# Side-chain swaps in an antibody Fv against a Rhizobium rhizogenes KTSC domain-containing protein

Target sequence: MEYYSLRSSLVRNILYDENAGNLDLFFVNGEIRCFSDVPKDVIRKLTQSKSPGRYYMRAIRDKYPRR

Starting design, numbered sequentially along each chain: VH: QVQLVESGGGLVQPGGSLRLSCAASGFTFSSYAMSWVRQAPGKGLEWVSAISGSGGSTYYADSVKGRFTISRDNSKNTLYLQMNSLRAEDTAVYYCARVIELQGKFAFFNVWGQGTLVTVSS VL: QSALTQPASVSGSPGQSITISCTGTSSDLGNRFNVSWYQQHPGKAPKLMIYGADLRASGVSNRFSGSKSGNTASLTISGLQAGDEADYYCSSYDSSAKRFVFGTGTKVEIK

Every structure and effect described here comes from computer modelling of the interface, and none has been measured.

## CDR-H3 and CDR-L2

In the starting design, heavy-chain Glu101 of CDR-H3 rests against target Tyr3. What happens with glycine in place of Glu101?

Prediction: The modelled interface deteriorates, and the antibody cannot be placed reliably. Glycine removes the side chain and adds flexibility, which may unsettle the loop. The starting design remains the incumbent, the best so far.

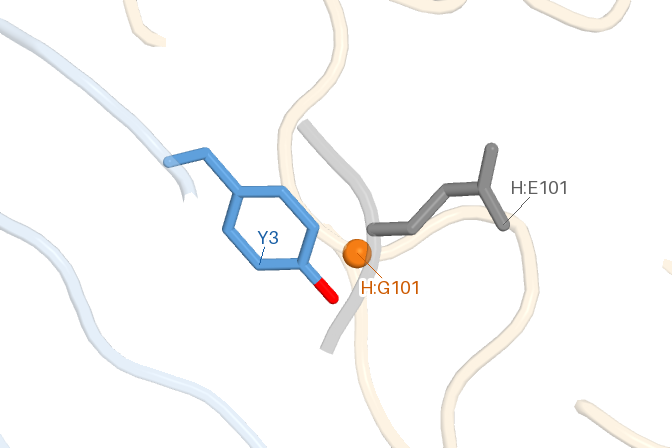
Glycine in place of heavy-chain Glu101 near target Tyr3, with the old side chain gray, the new residue orange and the target blue. Each close-up shows one of several predicted models, with close polar atoms joined by dashes; the text goes by what most predictions agree on, which may be fewer bonds.

Light-chain Leu55, in CDR-L2, touches target Phe26. How does isoleucine in place of Leu55 fare?

Prediction: The modelled interface is essentially unchanged, so leucine stays. Isoleucine reaches target Ile32 and Cys34 as well as Phe26, but these similarly sized hydrophobic residues appear to serve equally well.

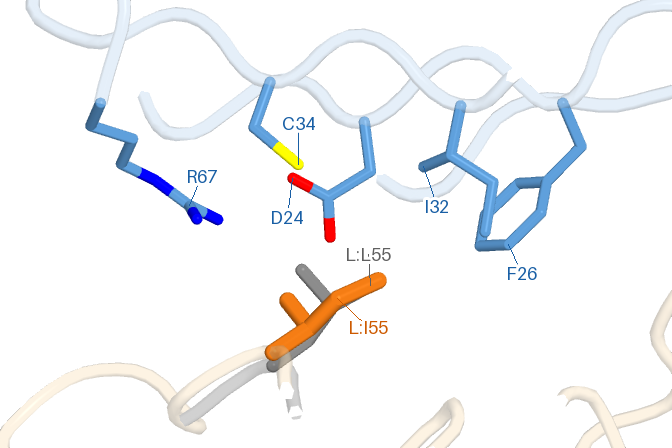
Isoleucine in place of light-chain Leu55, with target Phe26, Ile32 and Cys34.

## The middle of CDR-H3

Heavy-chain Gln103 lies against target Arg12, hydrogen-bonds through its own backbone to target Asn13, and bonds to the backbone of target Phe27. What does tryptophan in place of Gln103 do?

Prediction: The modelled interface improves, and this design becomes the incumbent. Tryptophan keeps those interactions and spreads over target Phe26, Gly30 and Ile32, taking over the first two from light-chain Phe33. Its broad ring probably suits this largely nonpolar patch, while its ring NH can still donate a hydrogen bond.

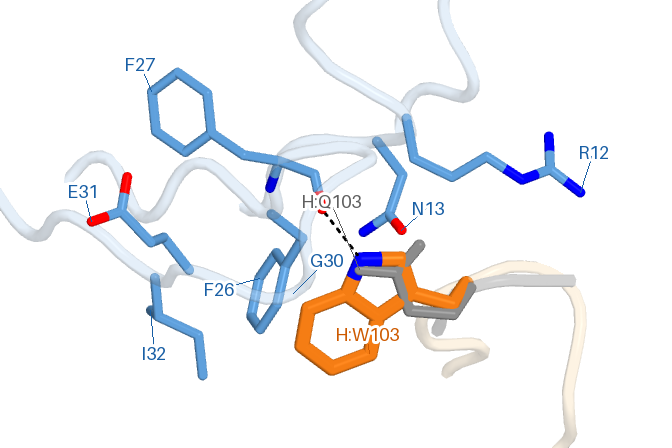
Tryptophan in place of heavy-chain Gln103, among target Arg12, Asn13, Phe26, Phe27, Gly30 and Ile32.

Heavy-chain Trp103 now covers that patch, including positively charged target Arg12. What about aspartate in place of Trp103?

Prediction: The design is predicted to bind far more weakly, with no dependable binding arrangement. Any attraction to the arginine seems insufficient to make up for losing the ring and putting a charge beside nonpolar residues.

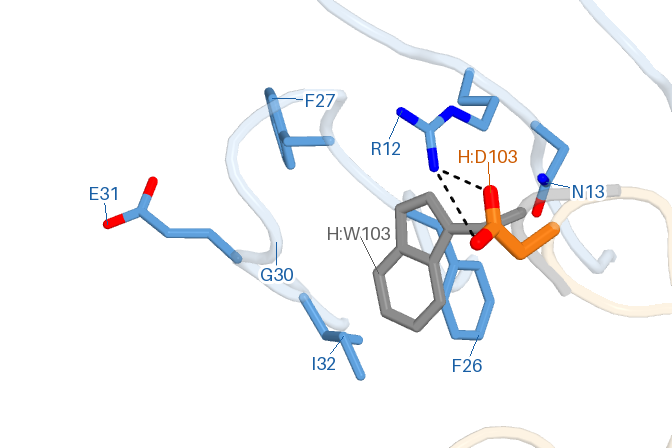
Aspartate in place of heavy-chain Trp103, near target Arg12, Phe26 and Ile32.

Next door, heavy-chain Leu102 nestles against target Leu15 and Phe26. What follows from glycine in place of Leu102?

Prediction: The predicted effect is strongly negative, and the position of the antibody becomes uncertain. Glycine probably leaves this hydrophobic spot unfilled and loosens the loop.

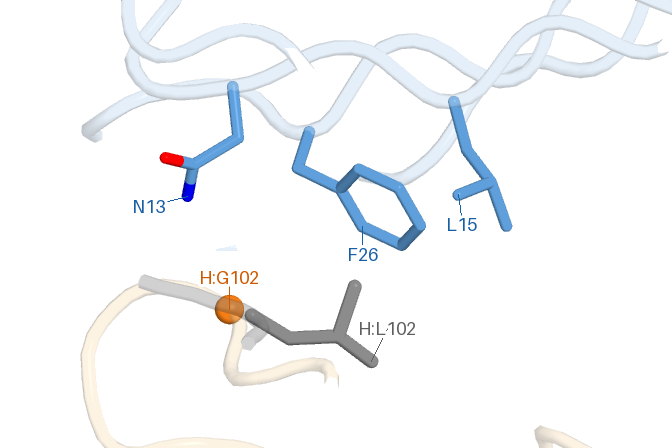
Glycine in place of heavy-chain Leu102, with target Asn13, Leu15 and Phe26.

Against the same two target residues, how does arginine in place of heavy-chain Leu102 behave?

Prediction: This swap is expected to reduce affinity sharply, and again no trustworthy complex emerges. A long, charged side chain is likely hard to bury between a leucine and a phenylalanine.

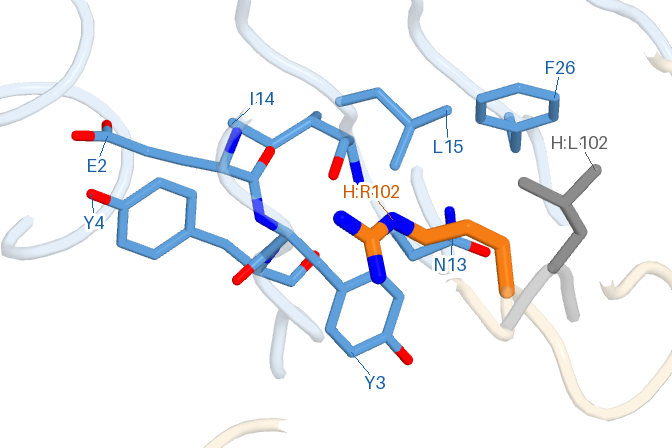
Arginine in place of heavy-chain Leu102, overlaid on the earlier design's pose near target Tyr3, Asn13, Leu15 and Phe26.

Heavy-chain Leu102 and Trp103 both touch target Phe26. What if the design has phenylalanine in place of Leu102 and methionine in place of Trp103?

Prediction: The modelled interface deteriorates greatly, leaving the contacts uncertain. Both new residues are hydrophobic, so shape may matter as well as greasiness, although the loss cannot be assigned to either swap.

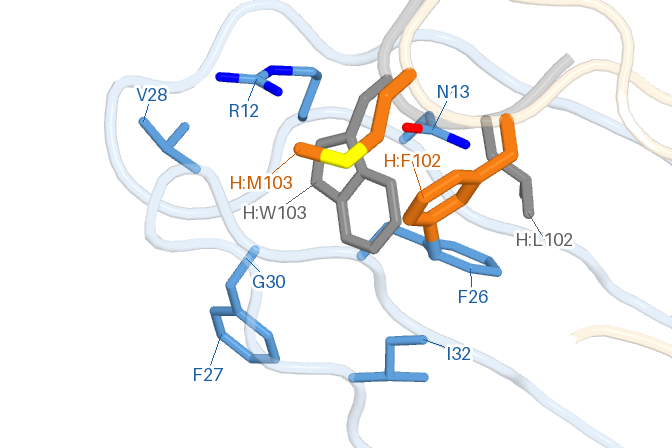
Phenylalanine and methionine in place of heavy-chain Leu102 and Trp103, with target Arg12, Asn13, Phe26 and Ile32.

## CDR-L2 and the flanks of CDR-H3

In the incumbent, light-chain Leu55 sits against target Cys34. What comes of tyrosine in place of Leu55?

Prediction: Much weaker binding is predicted, without a well-defined docking position. Since leucine and isoleucine are both accommodated, the larger, rigid ring may simply not fit.

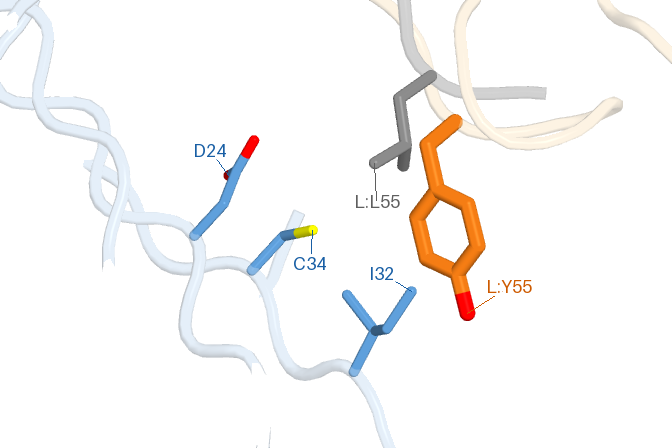
Tyrosine in place of light-chain Leu55, near target Asp24, Ile32 and Cys34.

Heavy-chain Glu101 now only grazes target Tyr3 and Asn13. What is the effect of valine in place of Glu101?

Prediction: The predicted effect is positive, making this the incumbent. The backbone of Val101 hydrogen-bonds to target Tyr3. Heavy-chain Leu102 shifts from target Leu15 to Asn13, while heavy-chain Phe108 and light-chain Tyr51 lose touch with target Met1. Valine's branched side chain may help by settling the loop's backbone.

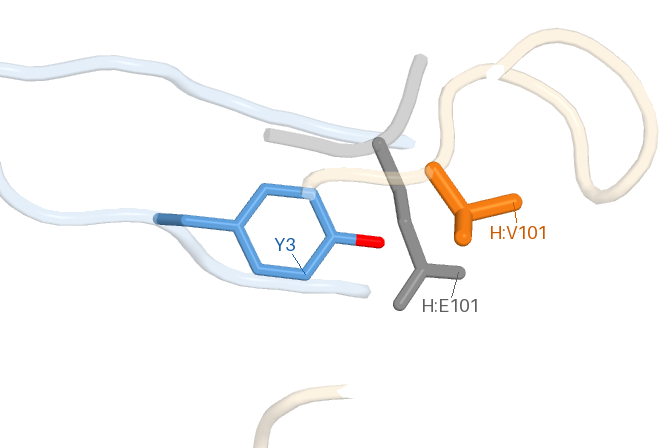
Valine in place of heavy-chain Glu101, beside target Tyr3.

Later in CDR-H3, heavy-chain Phe108 brushes target Leu15, and heavy-chain Asn110 brushes target Met1. How does a design fare with tyrosine in place of Phe108 and glutamine in place of Asn110?

Prediction: It is predicted to bind more weakly, so neither swap is kept. Both contacts remain marginal, and heavy-chain Arg98 loses its hydrogen bond to the backbone of target Met1. That loss may contribute, but the two swaps cannot be separated.

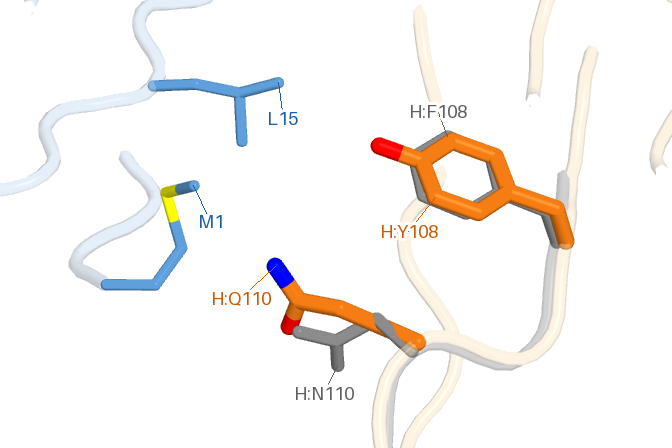
Tyrosine and glutamine in place of heavy-chain Phe108 and Asn110, with target Met1 and Leu15.

Heavy-chain Val101 bonds through its backbone to target Tyr3, while light-chain Asp54 in CDR-L2 has no lasting contact with the target. What happens with glutamate in place of Val101 and arginine in place of Asp54?

Prediction: The pair is expected to enhance affinity, and both swaps enter the incumbent. Glu101 keeps the backbone bond, and light-chain Tyr51 regains target Met1. Heavy-chain Tyr32 and Arg98 lose their bonds to the target backbone, and heavy-chain Ile100 leaves target Leu15.

This design differs from the earlier incumbent with Trp103 and Glu101 only by light-chain Arg54, which points to arginine as the source of the gain. Yet it makes no consistent target contact either, so its effect is presumably indirect, perhaps through charge or loop shape.

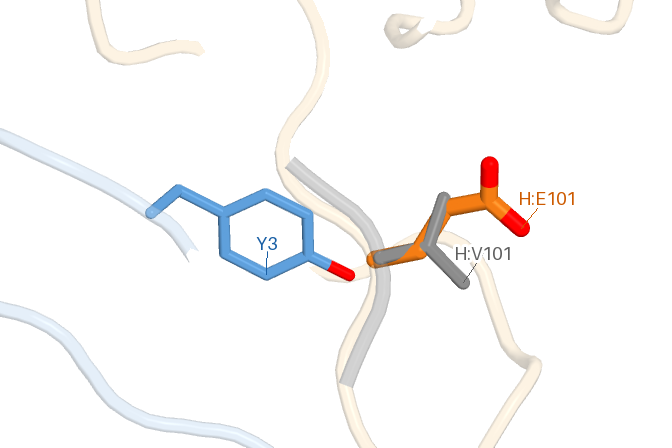
Glutamate in place of heavy-chain Val101, beside target Tyr3.

## Heavy-chain positions 100 to 103

Heavy-chain Trp103 still covers target Arg12, Phe26, Gly30 and Ile32. With light-chain Arg54 present, what does glutamine in place of Trp103 do?

Prediction: The modelled interface deteriorates markedly. Glutamine keeps both hydrogen bonds, but of those four residues it touches only Arg12, and light-chain Phe33 returns to target Phe26 and Gly30. This suggests that tryptophan's advantage lies in the surface it covers.

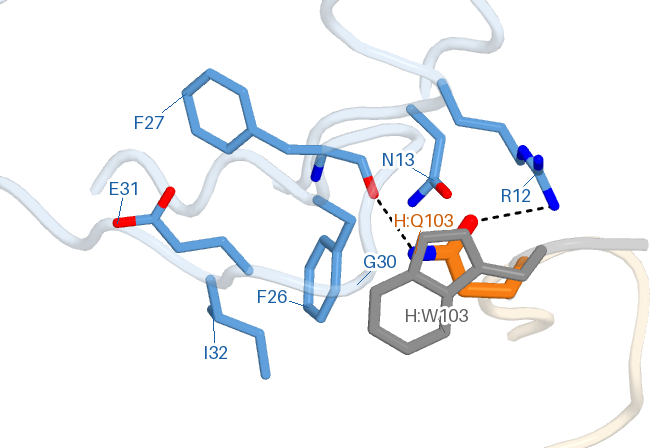
Glutamine in place of heavy-chain Trp103, with target Arg12, Asn13, Phe26, Phe27, Gly30 and Ile32.

The backbone of heavy-chain Glu101 bonds to target Tyr3. What changes with aspartate in place of Glu101?

Prediction: A large drop in affinity is expected. Aspartate hardly reaches Tyr3, and heavy-chain Trp103 loses both hydrogen bonds and its contact with target Ile32, although heavy-chain Phe106 picks up target Phe26. Glutamate and valine both work at 101, so charge seems less important than how the residue shapes the loop.

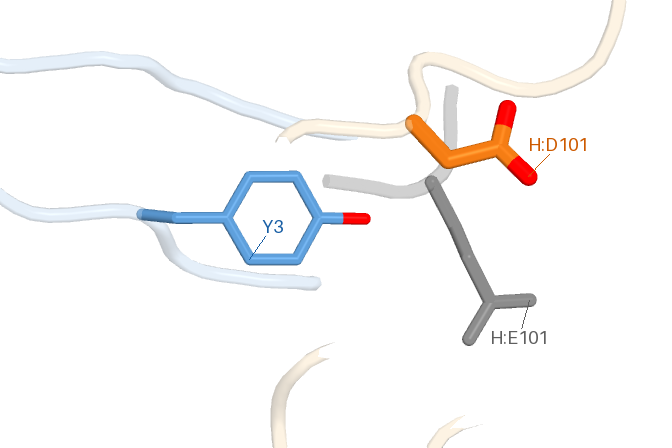
Aspartate in place of heavy-chain Glu101, beside target Tyr3.

Heavy-chain Ile100 leans on target Tyr3. How does tyrosine in place of Ile100 fare?

Prediction: The predicted effect is heavily negative. Tyrosine touches target Met1, Tyr3 and Leu15 and bonds to the Met1 backbone. However, heavy-chain Glu101 loses its bond to Tyr3, heavy-chain Tyr32 leaves Tyr3, and heavy-chain Leu102 trades target Asn13 for Leu15. The ring probably makes its contacts by displacing its neighbours.

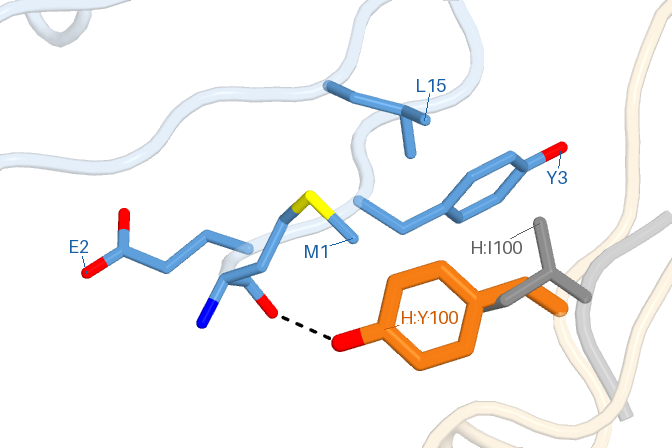
Tyrosine in place of heavy-chain Ile100, with target Met1, Tyr3 and Leu15.

Heavy-chain Leu102 lies against target Asn13 and Phe26 in the incumbent. What results from tyrosine in place of Leu102?

Prediction: This design is predicted to bind much more weakly. Tyrosine retains only Phe26, and heavy-chain Ile100 and Glu101 lose their hold on target Tyr3. Renewed bonds from heavy-chain Tyr32 and Arg98 to the target backbone do not compensate. Together with the glycine and arginine designs, this suggests a site fitted to a medium-sized hydrophobic residue.

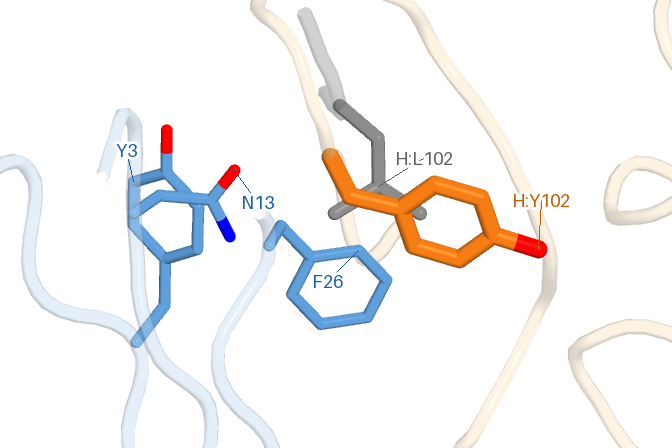
Tyrosine in place of heavy-chain Leu102, with target Tyr3, Asn13 and Phe26.

Back beside target Tyr3, what does methionine in place of heavy-chain Ile100 do?

Prediction: The modelled interface deteriorates substantially. Methionine contacts target Met1 instead of Tyr3. Heavy-chain Tyr32 and Arg98 again bond to the target backbone, but heavy-chain Glu101 loses its bond and heavy-chain Leu102 leaves target Asn13. Isoleucine's compact, branched shape may hold the loop in a way that neither methionine nor tyrosine can.

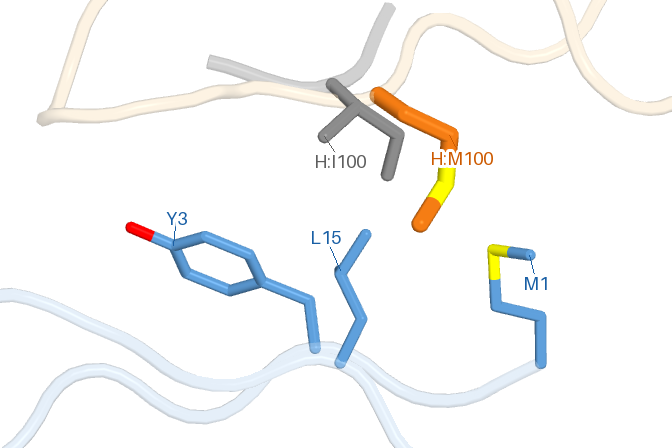
Methionine in place of heavy-chain Ile100, with target Met1, Tyr3 and Leu15.

## CDR-L2, CDR-H1 and CDR-H3

Light-chain Ser58, in CDR-L2, touches and hydrogen-bonds to negatively charged target Asp17. What is the effect of lysine in place of Ser58?

Prediction: The swap is expected to reduce affinity. Lysine still touches Asp17, but the hydrogen bond disappears and no salt bridge replaces it. The short hydroxyl is probably better positioned than a long, flexible amine.

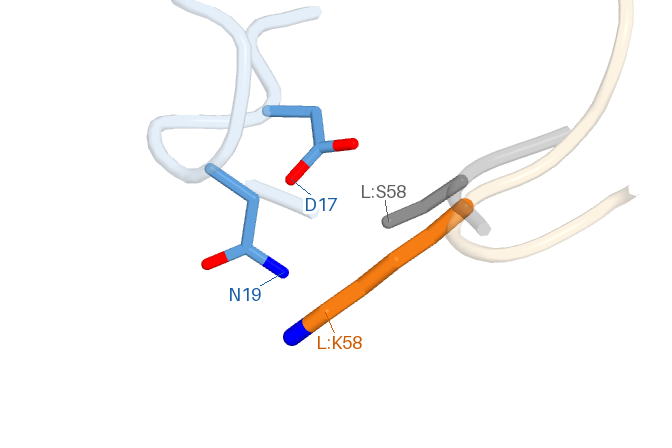
Lysine in place of light-chain Ser58, with target Asp17 and Asn19.

Heavy-chain Tyr32, in CDR-H1, rests on target Tyr3, and heavy-chain Leu102 on target Asn13 and Phe26. What happens with lysine in place of Tyr32 and phenylalanine in place of Leu102?

Prediction: The predicted effect is strongly negative. Lysine forms a salt bridge with target Glu2, phenylalanine keeps only Phe26, and heavy-chain Ile100 and Glu101 both let go of Tyr3. The pattern resembles that of tyrosine at 102, suggesting a poorly fitting ring, but neither swap is tested alone.

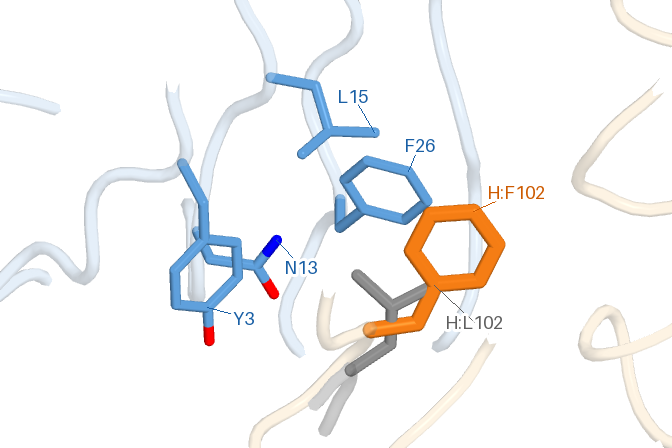
Phenylalanine in place of heavy-chain Leu102, with target Tyr3, Asn13, Leu15 and Phe26.

## What the predictions favor

The best design is the incumbent with tryptophan in place of heavy-chain Gln103 and arginine in place of light-chain Asp54. It is predicted to bind far more tightly than the start, though its modelled interface carries only moderate confidence.

Its sequence is: VH: QVQLVESGGGLVQPGGSLRLSCAASGFTFSSYAMSWVRQAPGKGLEWVSAISGSGGSTYYADSVKGRFTISRDNSKNTLYLQMNSLRAEDTAVYYCARVIELWGKFAFFNVWGQGTLVTVSS VL: QSALTQPASVSGSPGQSITISCTGTSSDLGNRFNVSWYQQHPGKAPKLMIYGARLRASGVSNRFSGSKSGNTASLTISGLQAGDEADYYCSSYDSSAKRFVFGTGTKVEIK

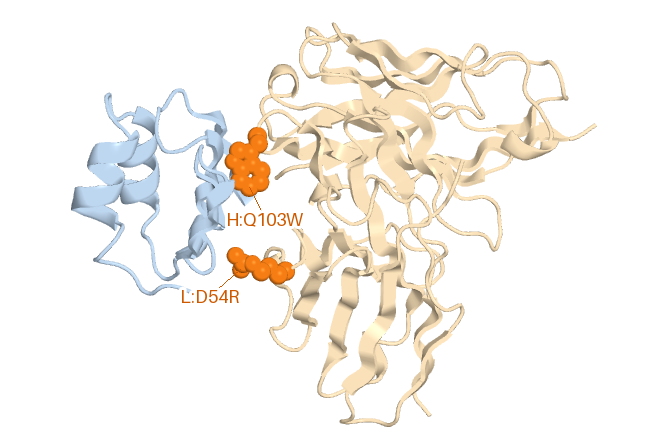
The final complex, with the target pale blue, the antibody pale orange and side chains that differ from the start as orange spheres.

The predictions favor an interface carried by heavy-chain positions 100 to 103. Position 100 suits isoleucine against target Tyr3, and 101 suits glutamate or valine with its backbone bonded to that same residue. Position 102 prefers leucine against target Asn13 and Phe26. At 103, tryptophan covers target Arg12, Phe26, Gly30 and Ile32 while preserving the hydrogen bonds to Asn13 and Phe27.

On the light chain, they favor leucine or isoleucine at 55, serine at 58 for target Asp17, and arginine at 54, for reasons the contacts leave unexplained. Light-chain Tyr51, bonded to target Asp24, is present throughout but untested.

The swaps to avoid are tyrosine or methionine at heavy-chain 100, glycine or aspartate at 101, glycine, arginine or tyrosine at 102, and smaller polar residues at 103, along with tyrosine at light-chain 55 and lysine at 58. In these models, extra contacts do not pay when they unseat the middle of CDR-H3.